Side-chain substitutions in a minibinder against a MarR family regulator

The target is a DNA-binding MarR family transcriptional regulator from Bacillota.

Target sequence: MDDIHNSIGYLLNISARLIKRNLDLKLIEFDITTSQWAILKLLSVELTLTQAQIAEKLNSDRATCGSVIDRLTNKKLVLKRMNTADRRAFDISLSQKGIDIVESLTKLASETNKQALQGISECDIETLYKVLHQIANNLEDKTWIGK

Starting binder sequence: SEAEERVRELMKELLVLIRHYDEEKDEQAREEAKQVAEEFKEAAEELMKSGASAASISKASQAFELVEELVPELNKDEPKVEEFEERLLEIYQQ

The two are predicted to dock like this:
Amino acid sequence: MDDIHNSIGYLLNISARLIKRNLDLKLIEFDITTSQWAILKLLSVELTLTQAQIAEKLNSDRATCGSVIDRLTNKKLVLKRMNTADRRAFDISLSQKGIDIVESLTKLASETNKQALQGISECDIETLYKVLHQIANNLEDKTWIGK
Amino acid sequence: SEAEERVRELMKELLVLIRHYDEEKDEQAREEAKQVAEEFKEAAEELMKSGASAASISKASQAFELVEELVPELNKDEPKVEEFEERLLEIYQQ
């Protein structure tokens, strides 16, 4: 067994941490965190989600997700509207200000990804994505309902 | 100048670190924030001694005083950094 710095768990952990830090440094100029960006980006694709759905899709606990959503609401980047299917729930969607900033932040996120992948061939990048998906699938809990 | 840019970069790093702690209770970010805060204070002192503009010195002095308050807060059992983040961001954006 090699030292811990060559373990897959360590390498994945440090890589994710470095990518997040790099993006956070770029996002500071817009007063946005990576956590806030993740929600804004998700809403740009899904359009409308409840807080529970956002937490589920981002694999985040509900209290943390709620806090980030509240900050985005205070910045007027997201809107809350009564859910048509459950009048006690609220749908979260982008405001117009939120839509506008997502276009700028998408470019910064793309720059971070390009920096992280610099010097890696397209073939290796495709293999990397394939391997990461396989790892996630291998470790996903599939015991619900006895499948 | 290089001194002004170093101060600006350290403020940005400090902001990122205290935000990580505030949003995620990232204890590694908290410990890094303590180190960056000390580096910032040294860089700010050097800037204030250089021939920098009055505006740069005023900004650095405001941030220095705030970071002096932040350091003991970071050493508490349950630091409350949200107000520091807001105030430091305001100074950073000047």

All structures and effects on binding described here are computed predictions, not measurements.

The first mutant changes Leu89 to Met in helix 4 of the binder, where the leucine rests against the target's Asp31. It is predicted to bind more tightly and becomes the current lead. Methionine keeps that contact and also reaches the target's Ile28, so its longer, flexible side chain probably covers more hydrophobic surface.

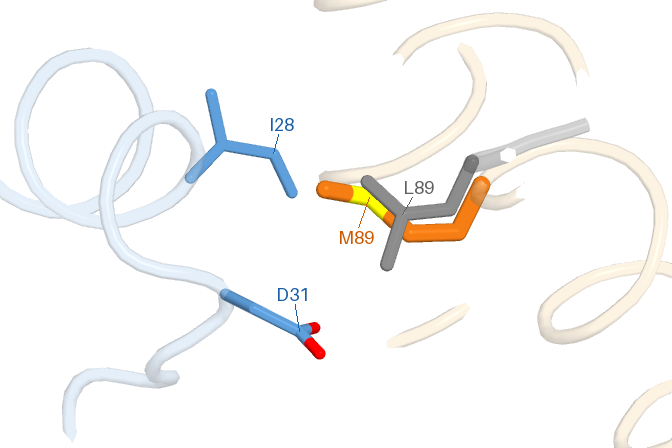
Leu89 to Met, with the old side chain in gray, the new one in orange, and target residues Ile28 and Asp31 in blue. The close-ups each come from a single predicted structure, whose polar contacts are dashed; the text follows the consensus of the predictions, so the two can differ.

The next mutant combines Glu23 to Lys in helix 1 with Asp26 to Tyr in the following loop. Glu23 hydrogen-bonds to the target's Thr33 and Ser35, and Asp26 forms a salt bridge with its Arg17. Predicted binding is far weaker, and the binder cannot be placed reliably. Losing two acids near target arginines is a plausible cause, though the two effects cannot be separated.

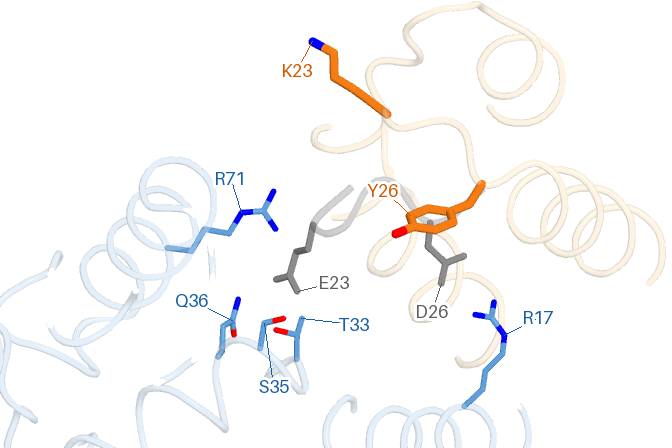
Glu23 to Lys and Asp26 to Tyr, laid onto the lead's pose near target Arg17, Thr33, Ser35 and Arg71.

Glu23 to Leu, made alone, puts a hydrocarbon in place of the carboxylate that bonds to target Thr33 and Ser35. This mutant is predicted to bind far more weakly. No dependable pose emerges, but leucine cannot accept hydrogen bonds from those two hydroxyls, which likely contributes.

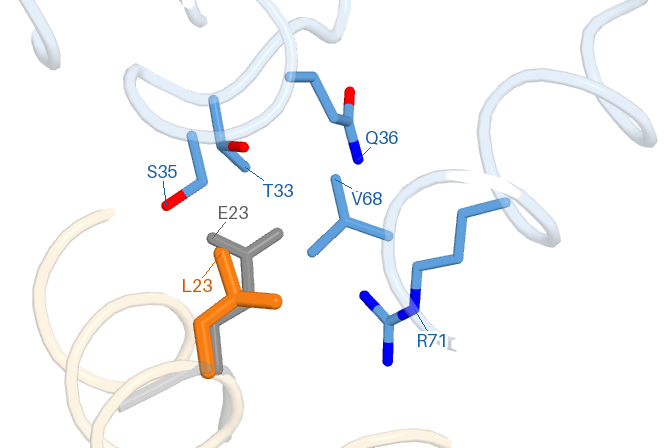
Glu23 to Leu, overlaid on the lead's pose beside target Thr33, Ser35 and Val68.

Arg19 to Ser and Glu23 to Asn come together in helix 1. Arg19 lies against the target's Ile28 and Thr33 and pairs with its Asp31, one helical turn from where Glu23 meets Thr33 and Ser35. The computed binding is much weaker. Ser19 only grazes target Thr34 and Ser35, while Asn23 holds Ser35 but loses Thr33. Both side chains seem too short to replace the old ones.

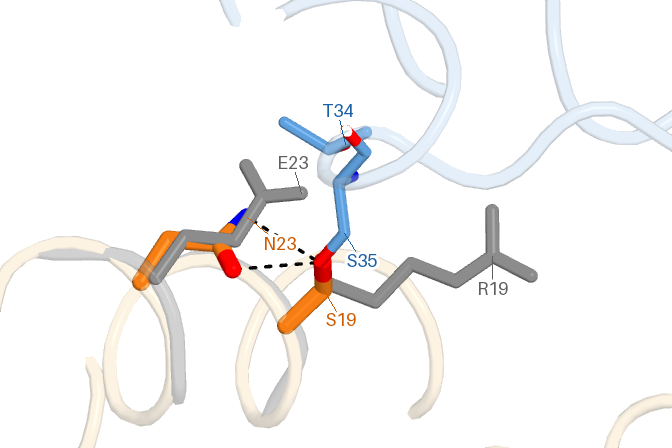
Arg19 to Ser and Glu23 to Asn near target Thr34 and Ser35, with the old binder laid onto the new pose.

Glu39 to Gln neutralizes a helix 2 residue that has no lasting contact with the target. Predicted binding is about the same, and the current lead stays. Glutamine makes no regular contact either, so this charge appears to matter little.

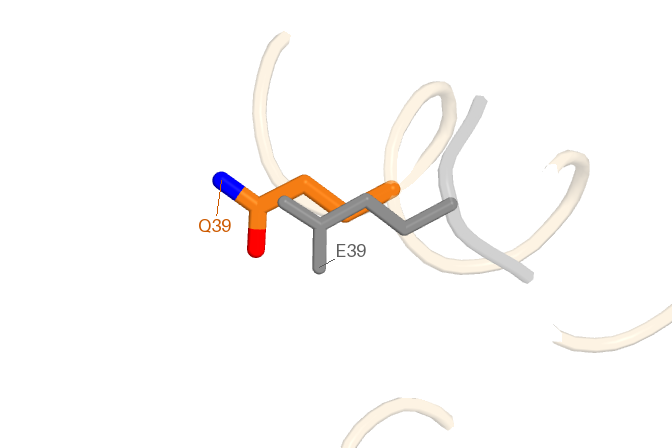
Glu39 to Gln, with no target residue near enough to draw.

Another helix 1 mutant pairs Val16 to Ile with Arg19 to Lys. Val16 sits against target Asp24 and Leu25, and Arg19 against target Ile28, Asp31 and Thr33. The mutant is predicted to bind about as tightly as the current lead and is not kept. Ile16 adds a contact with Ile28, and Lys19 preserves arginine's contacts while lying near the target's positively charged Lys75. These conservative substitutions may each be harmless, or their effects may cancel.

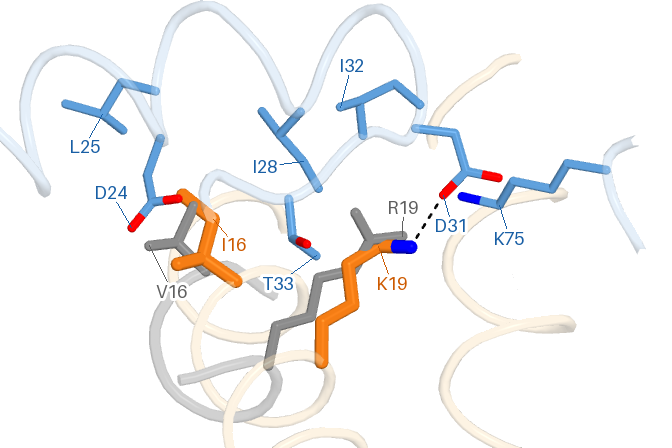
Val16 to Ile and Arg19 to Lys among target Asp24, Leu25, Ile28, Asp31, Thr33 and Lys75.

Glu23 to Gln turns the acid facing target Thr33 and Ser35 into an amide of similar size. Binding is predicted to be far weaker, with no trustworthy placement of the binder. Since glutamine has the same reach and can still form hydrogen bonds, the site probably needs the charged carboxylate itself, a stronger acceptor that also complements the target's nearby Arg71.

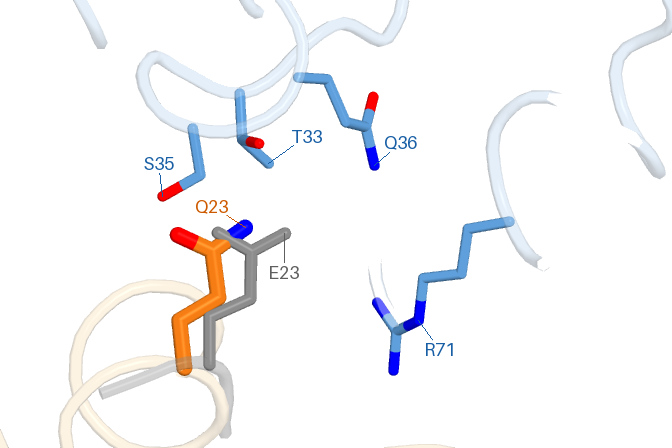
Glu23 to Gln, laid onto the lead's pose with target Thr33, Ser35, Gln36 and Arg71.

Glu23 to Asp shortens the same partner of Thr33 and Ser35, while Gln28 to His replaces a helix 2 residue that leans on target Arg17. The pair is predicted to bind much more weakly, and its pose is uncertain. Charge without sufficient reach may not be enough at position 23, although the histidine could share the blame.

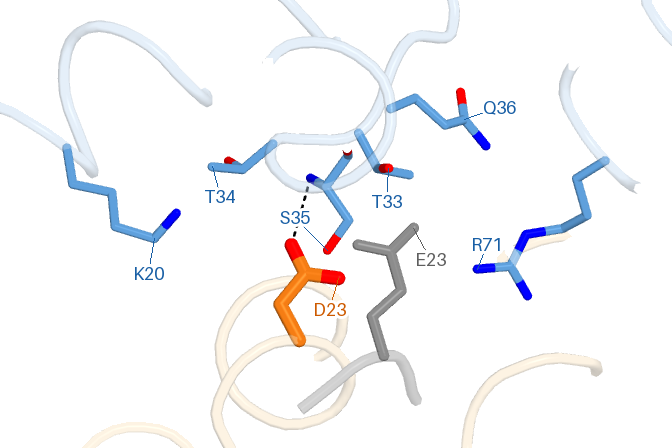
Glu23 to Asp near target Lys20, Thr33, Ser35, Gln36 and Arg71.

Arg19 to Ile and Glu23 to Phe alter the residues that meet target Asp31 and Ser35, respectively, and share its Thr33. Modelled binding falls far below that of the current lead, and the new contacts cannot be read reliably. Neither side chain can form salt bridges or ordinary hydrogen bonds, which this polar patch seems to require.

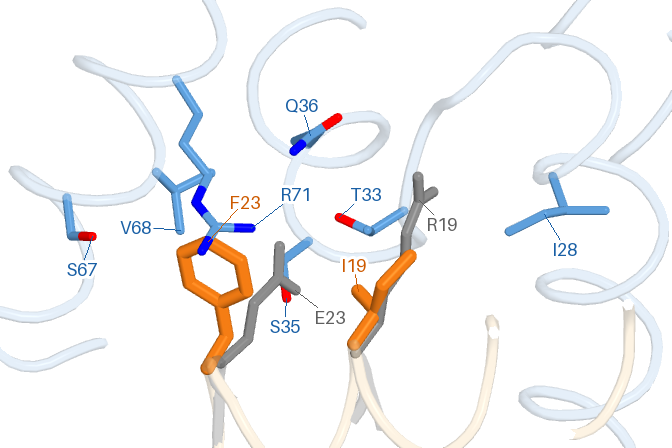
Arg19 to Ile and Glu23 to Phe, overlaid on the lead's pose near target Ile28, Thr33, Ser35 and Arg71.

Also in helix 1, Lys12 to Tyr accompanies Leu17 to Gly. Lys12 lies along target Leu25 and Ile28 and pairs with Glu29, while Leu17 touches target Arg21. This mutant is predicted to bind far more weakly, without a well-defined pose. Glycine may loosen the helix, and tyrosine may fit poorly where a flexible lysine lay, but neither is tested alone.

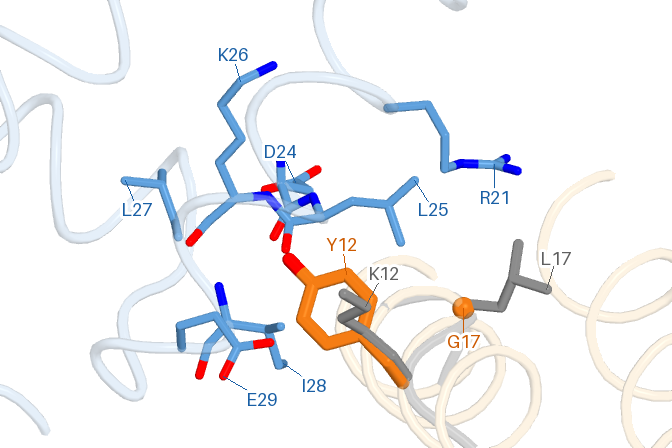
Lys12 to Tyr and Leu17 to Gly, laid onto the lead's pose with target Arg21, Leu25, Ile28 and Glu29.

Leu17 to Tyr enlarges the side chain that touches target Arg21. Predicted binding is essentially unchanged, so the current lead stands. Tyrosine keeps the packing and adds a hydrogen bond to Arg21, but the binder's Glu32 loses its salt bridge to that arginine, perhaps offsetting the gain.

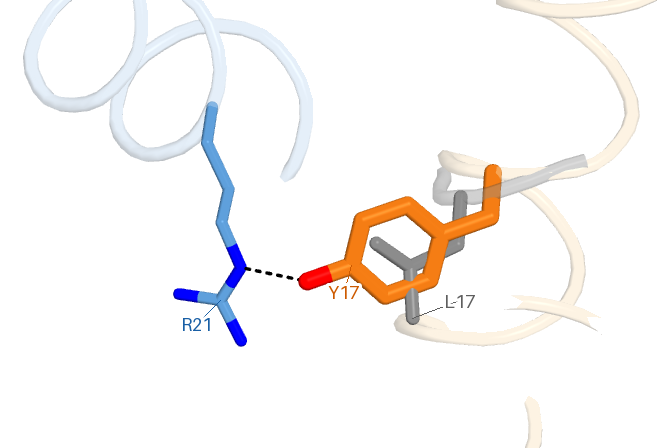
Leu17 to Tyr beside target Arg21.

Leu17 to Tyr, at the same Arg21 contact, is then joined by Glu85 to Ala in helix 4, where the glutamate sits close to the target's Asp31. The combination is predicted to bind more tightly, and both substitutions join Met89 in the current lead. Tyr17 again hydrogen-bonds to Arg21, and Ala85 has no persistent target contact. Because tyrosine alone made little difference, the gain probably comes from removing the repulsion between two acids, although it may also depend on Tyr17.

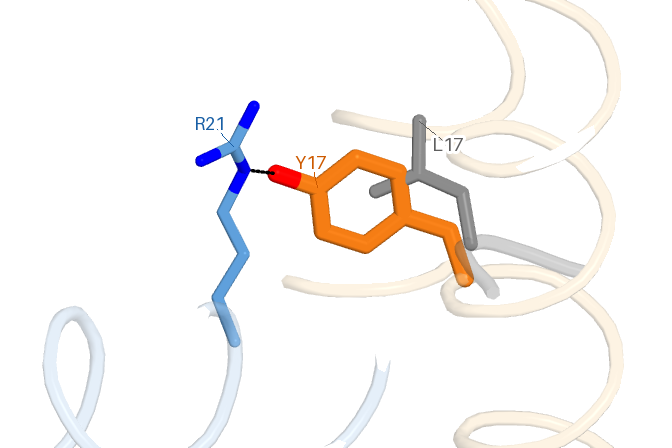
Leu17 to Tyr in the double mutant, with target Arg21.

The following mutant carries Glu23 to Leu and Gln28 to Trp. In the current lead, Glu23 hydrogen-bonds to the target's Thr33 and Gln36, touches its Val68 and pairs with its Arg71, while Gln28 hydrogen-bonds to its Arg17. Much weaker binding is predicted, and the binder finds no convincing position. Leucine alone was already damaging in the earlier lead, so little can be inferred about tryptophan.

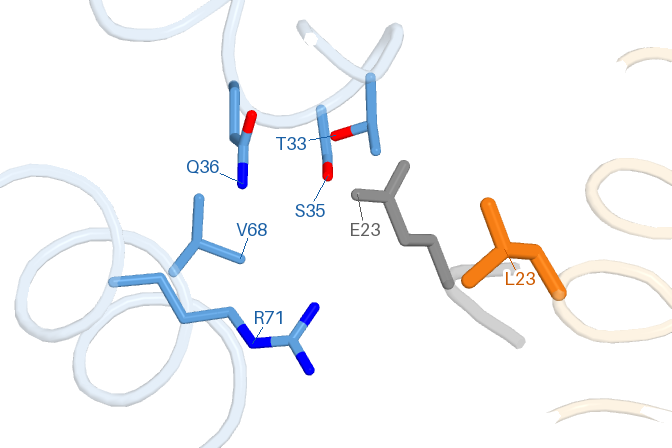
Glu23 to Leu among target Thr33, Ser35, Gln36, Val68 and Arg71.

Arg8 to Tyr in helix 1 is combined with Glu39 to Gln. Arg8 forms a salt bridge with target Glu29, whereas Glu39 has no regular partner on the target. This mutant is predicted to bind more tightly and becomes the current lead, keeping both substitutions. Neither new residue contacts the target consistently, so the contacts do not explain the gain. The neutral result for Gln39 alone points toward Tyr8, but it comes from an earlier lead.

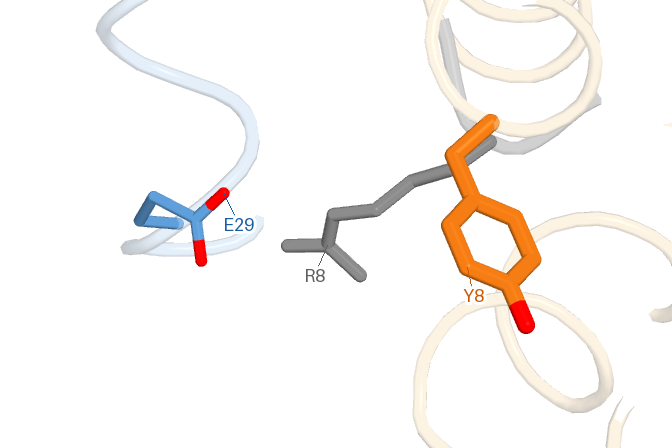
Arg8 to Tyr, shown with target Glu29.

Glu23 to Pro and Ala29 to Pro affect helices 1 and 2. Glu23 now bonds to target Thr33, Ser35 and Gln36, and Ala29 just brushes target Arg17. The prediction is for far weaker binding, with no reliable arrangement of the complex. Besides removing the carboxylate, the substitutions may distort both helices, since proline lacks the backbone amide hydrogen that helices use.

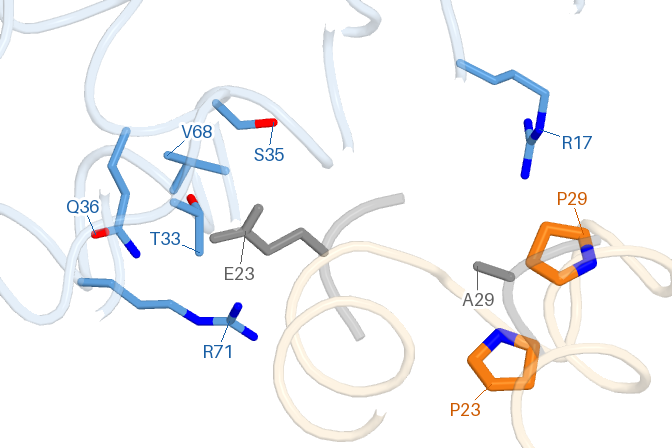
Glu23 to Pro and Ala29 to Pro, laid onto the lead's pose near target Arg17, Thr33, Ser35 and Gln36.

Ala44 to Val in helix 2 and Phe64 to Ser in helix 3 change residues with no sustained target contact. The mutant is predicted to bind more weakly. The new residues do not engage the target either, so the effect is presumably indirect: losing an aromatic ring and adding a branched side chain could disturb the binder's own packing.

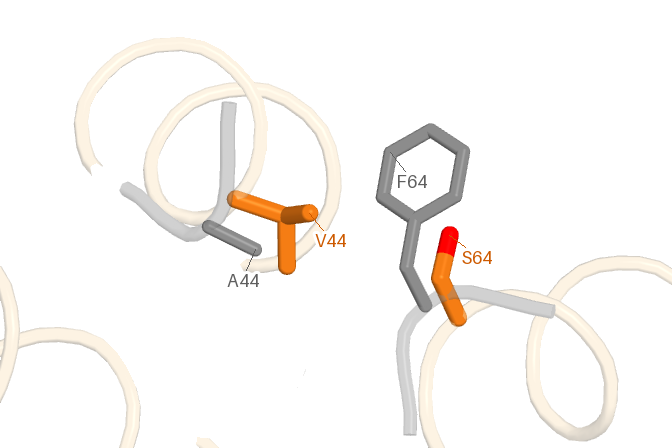
Ala44 to Val and Phe64 to Ser, with no target residue close enough to show.

Glu23 to His is paired with Glu82 to Gln in helix 4. Glu23 engages target Thr33, Ser35, Gln36 and Val68, while Glu82 only skims target Arg71. Predicted binding weakens greatly. His23 touches Thr33 and hydrogen-bonds to Arg71, and Gln82 remains marginal. The loss of glutamate's charge and hydrogen-bond network is the likelier cause, though this pair does not isolate it.

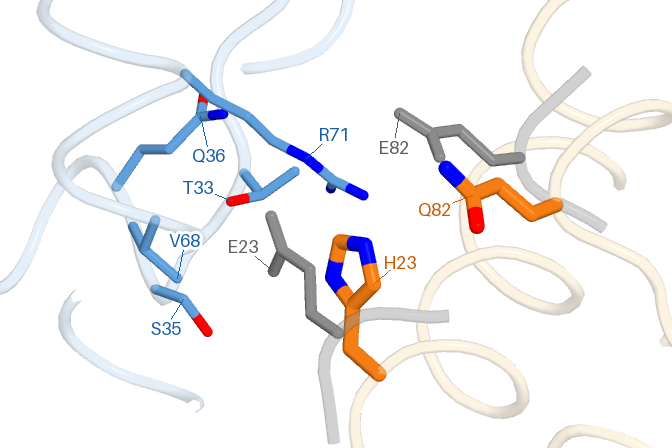
Glu23 to His and Glu82 to Gln with target Thr33, Ser35, Gln36, Val68 and Arg71.

The best design overall carries Arg8 to Tyr, Leu17 to Tyr, Glu39 to Gln, Glu85 to Ala and Leu89 to Met, and it is predicted to bind far more tightly than the starting binder.

Final binder sequence: SEAEERVYELMKELLVYIRHYDEEKDEQAREEAKQVAEQFKEAAEELMKSGASAASISKASQAFELVEELVPELNKDEPKVEEFAERLMEIYQQ

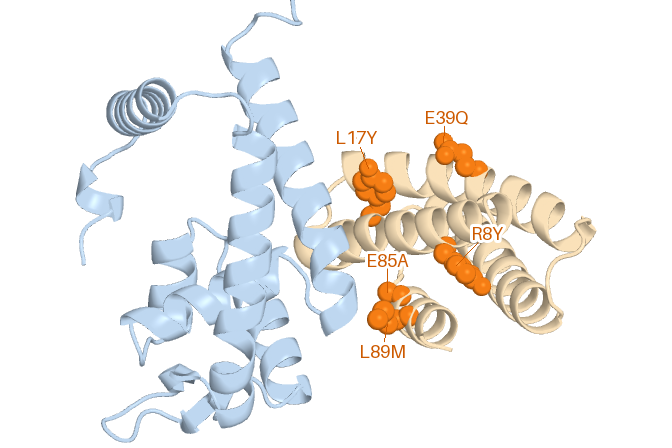
The final complex, with the target in pale blue, the binder in pale orange, and side chains that differ from the start as orange spheres.

Against this target, the predictions most clearly favor glutamate at binder position 23, hydrogen-bonded to target Thr33, Ser35 and Gln36. Every mutant lacking it fares far worse, even with glutamine as the only change. They also favor a long, positive side chain at position 19 to pair with target Asp31. The target's Ile28 is covered by the binder's Lys12, Leu15, Val16, Met89 and Tyr92, with methionine preferred over leucine at 89. Elsewhere, binder Glu13, Asp22 and Asp26 pair with target Arg21, Arg71 and Arg17, respectively, and position 17 accepts leucine or tyrosine against Arg21.

The modelled results lean toward a neutral residue at binder position 85, in place of an acid near target Asp31, and show no need for a salt bridge from position 8. They argue against stripping the polar groups from positions 19 and 23 and, less directly, against glycine or proline in the contacting helices and substitutions that may unsettle the binder's fold.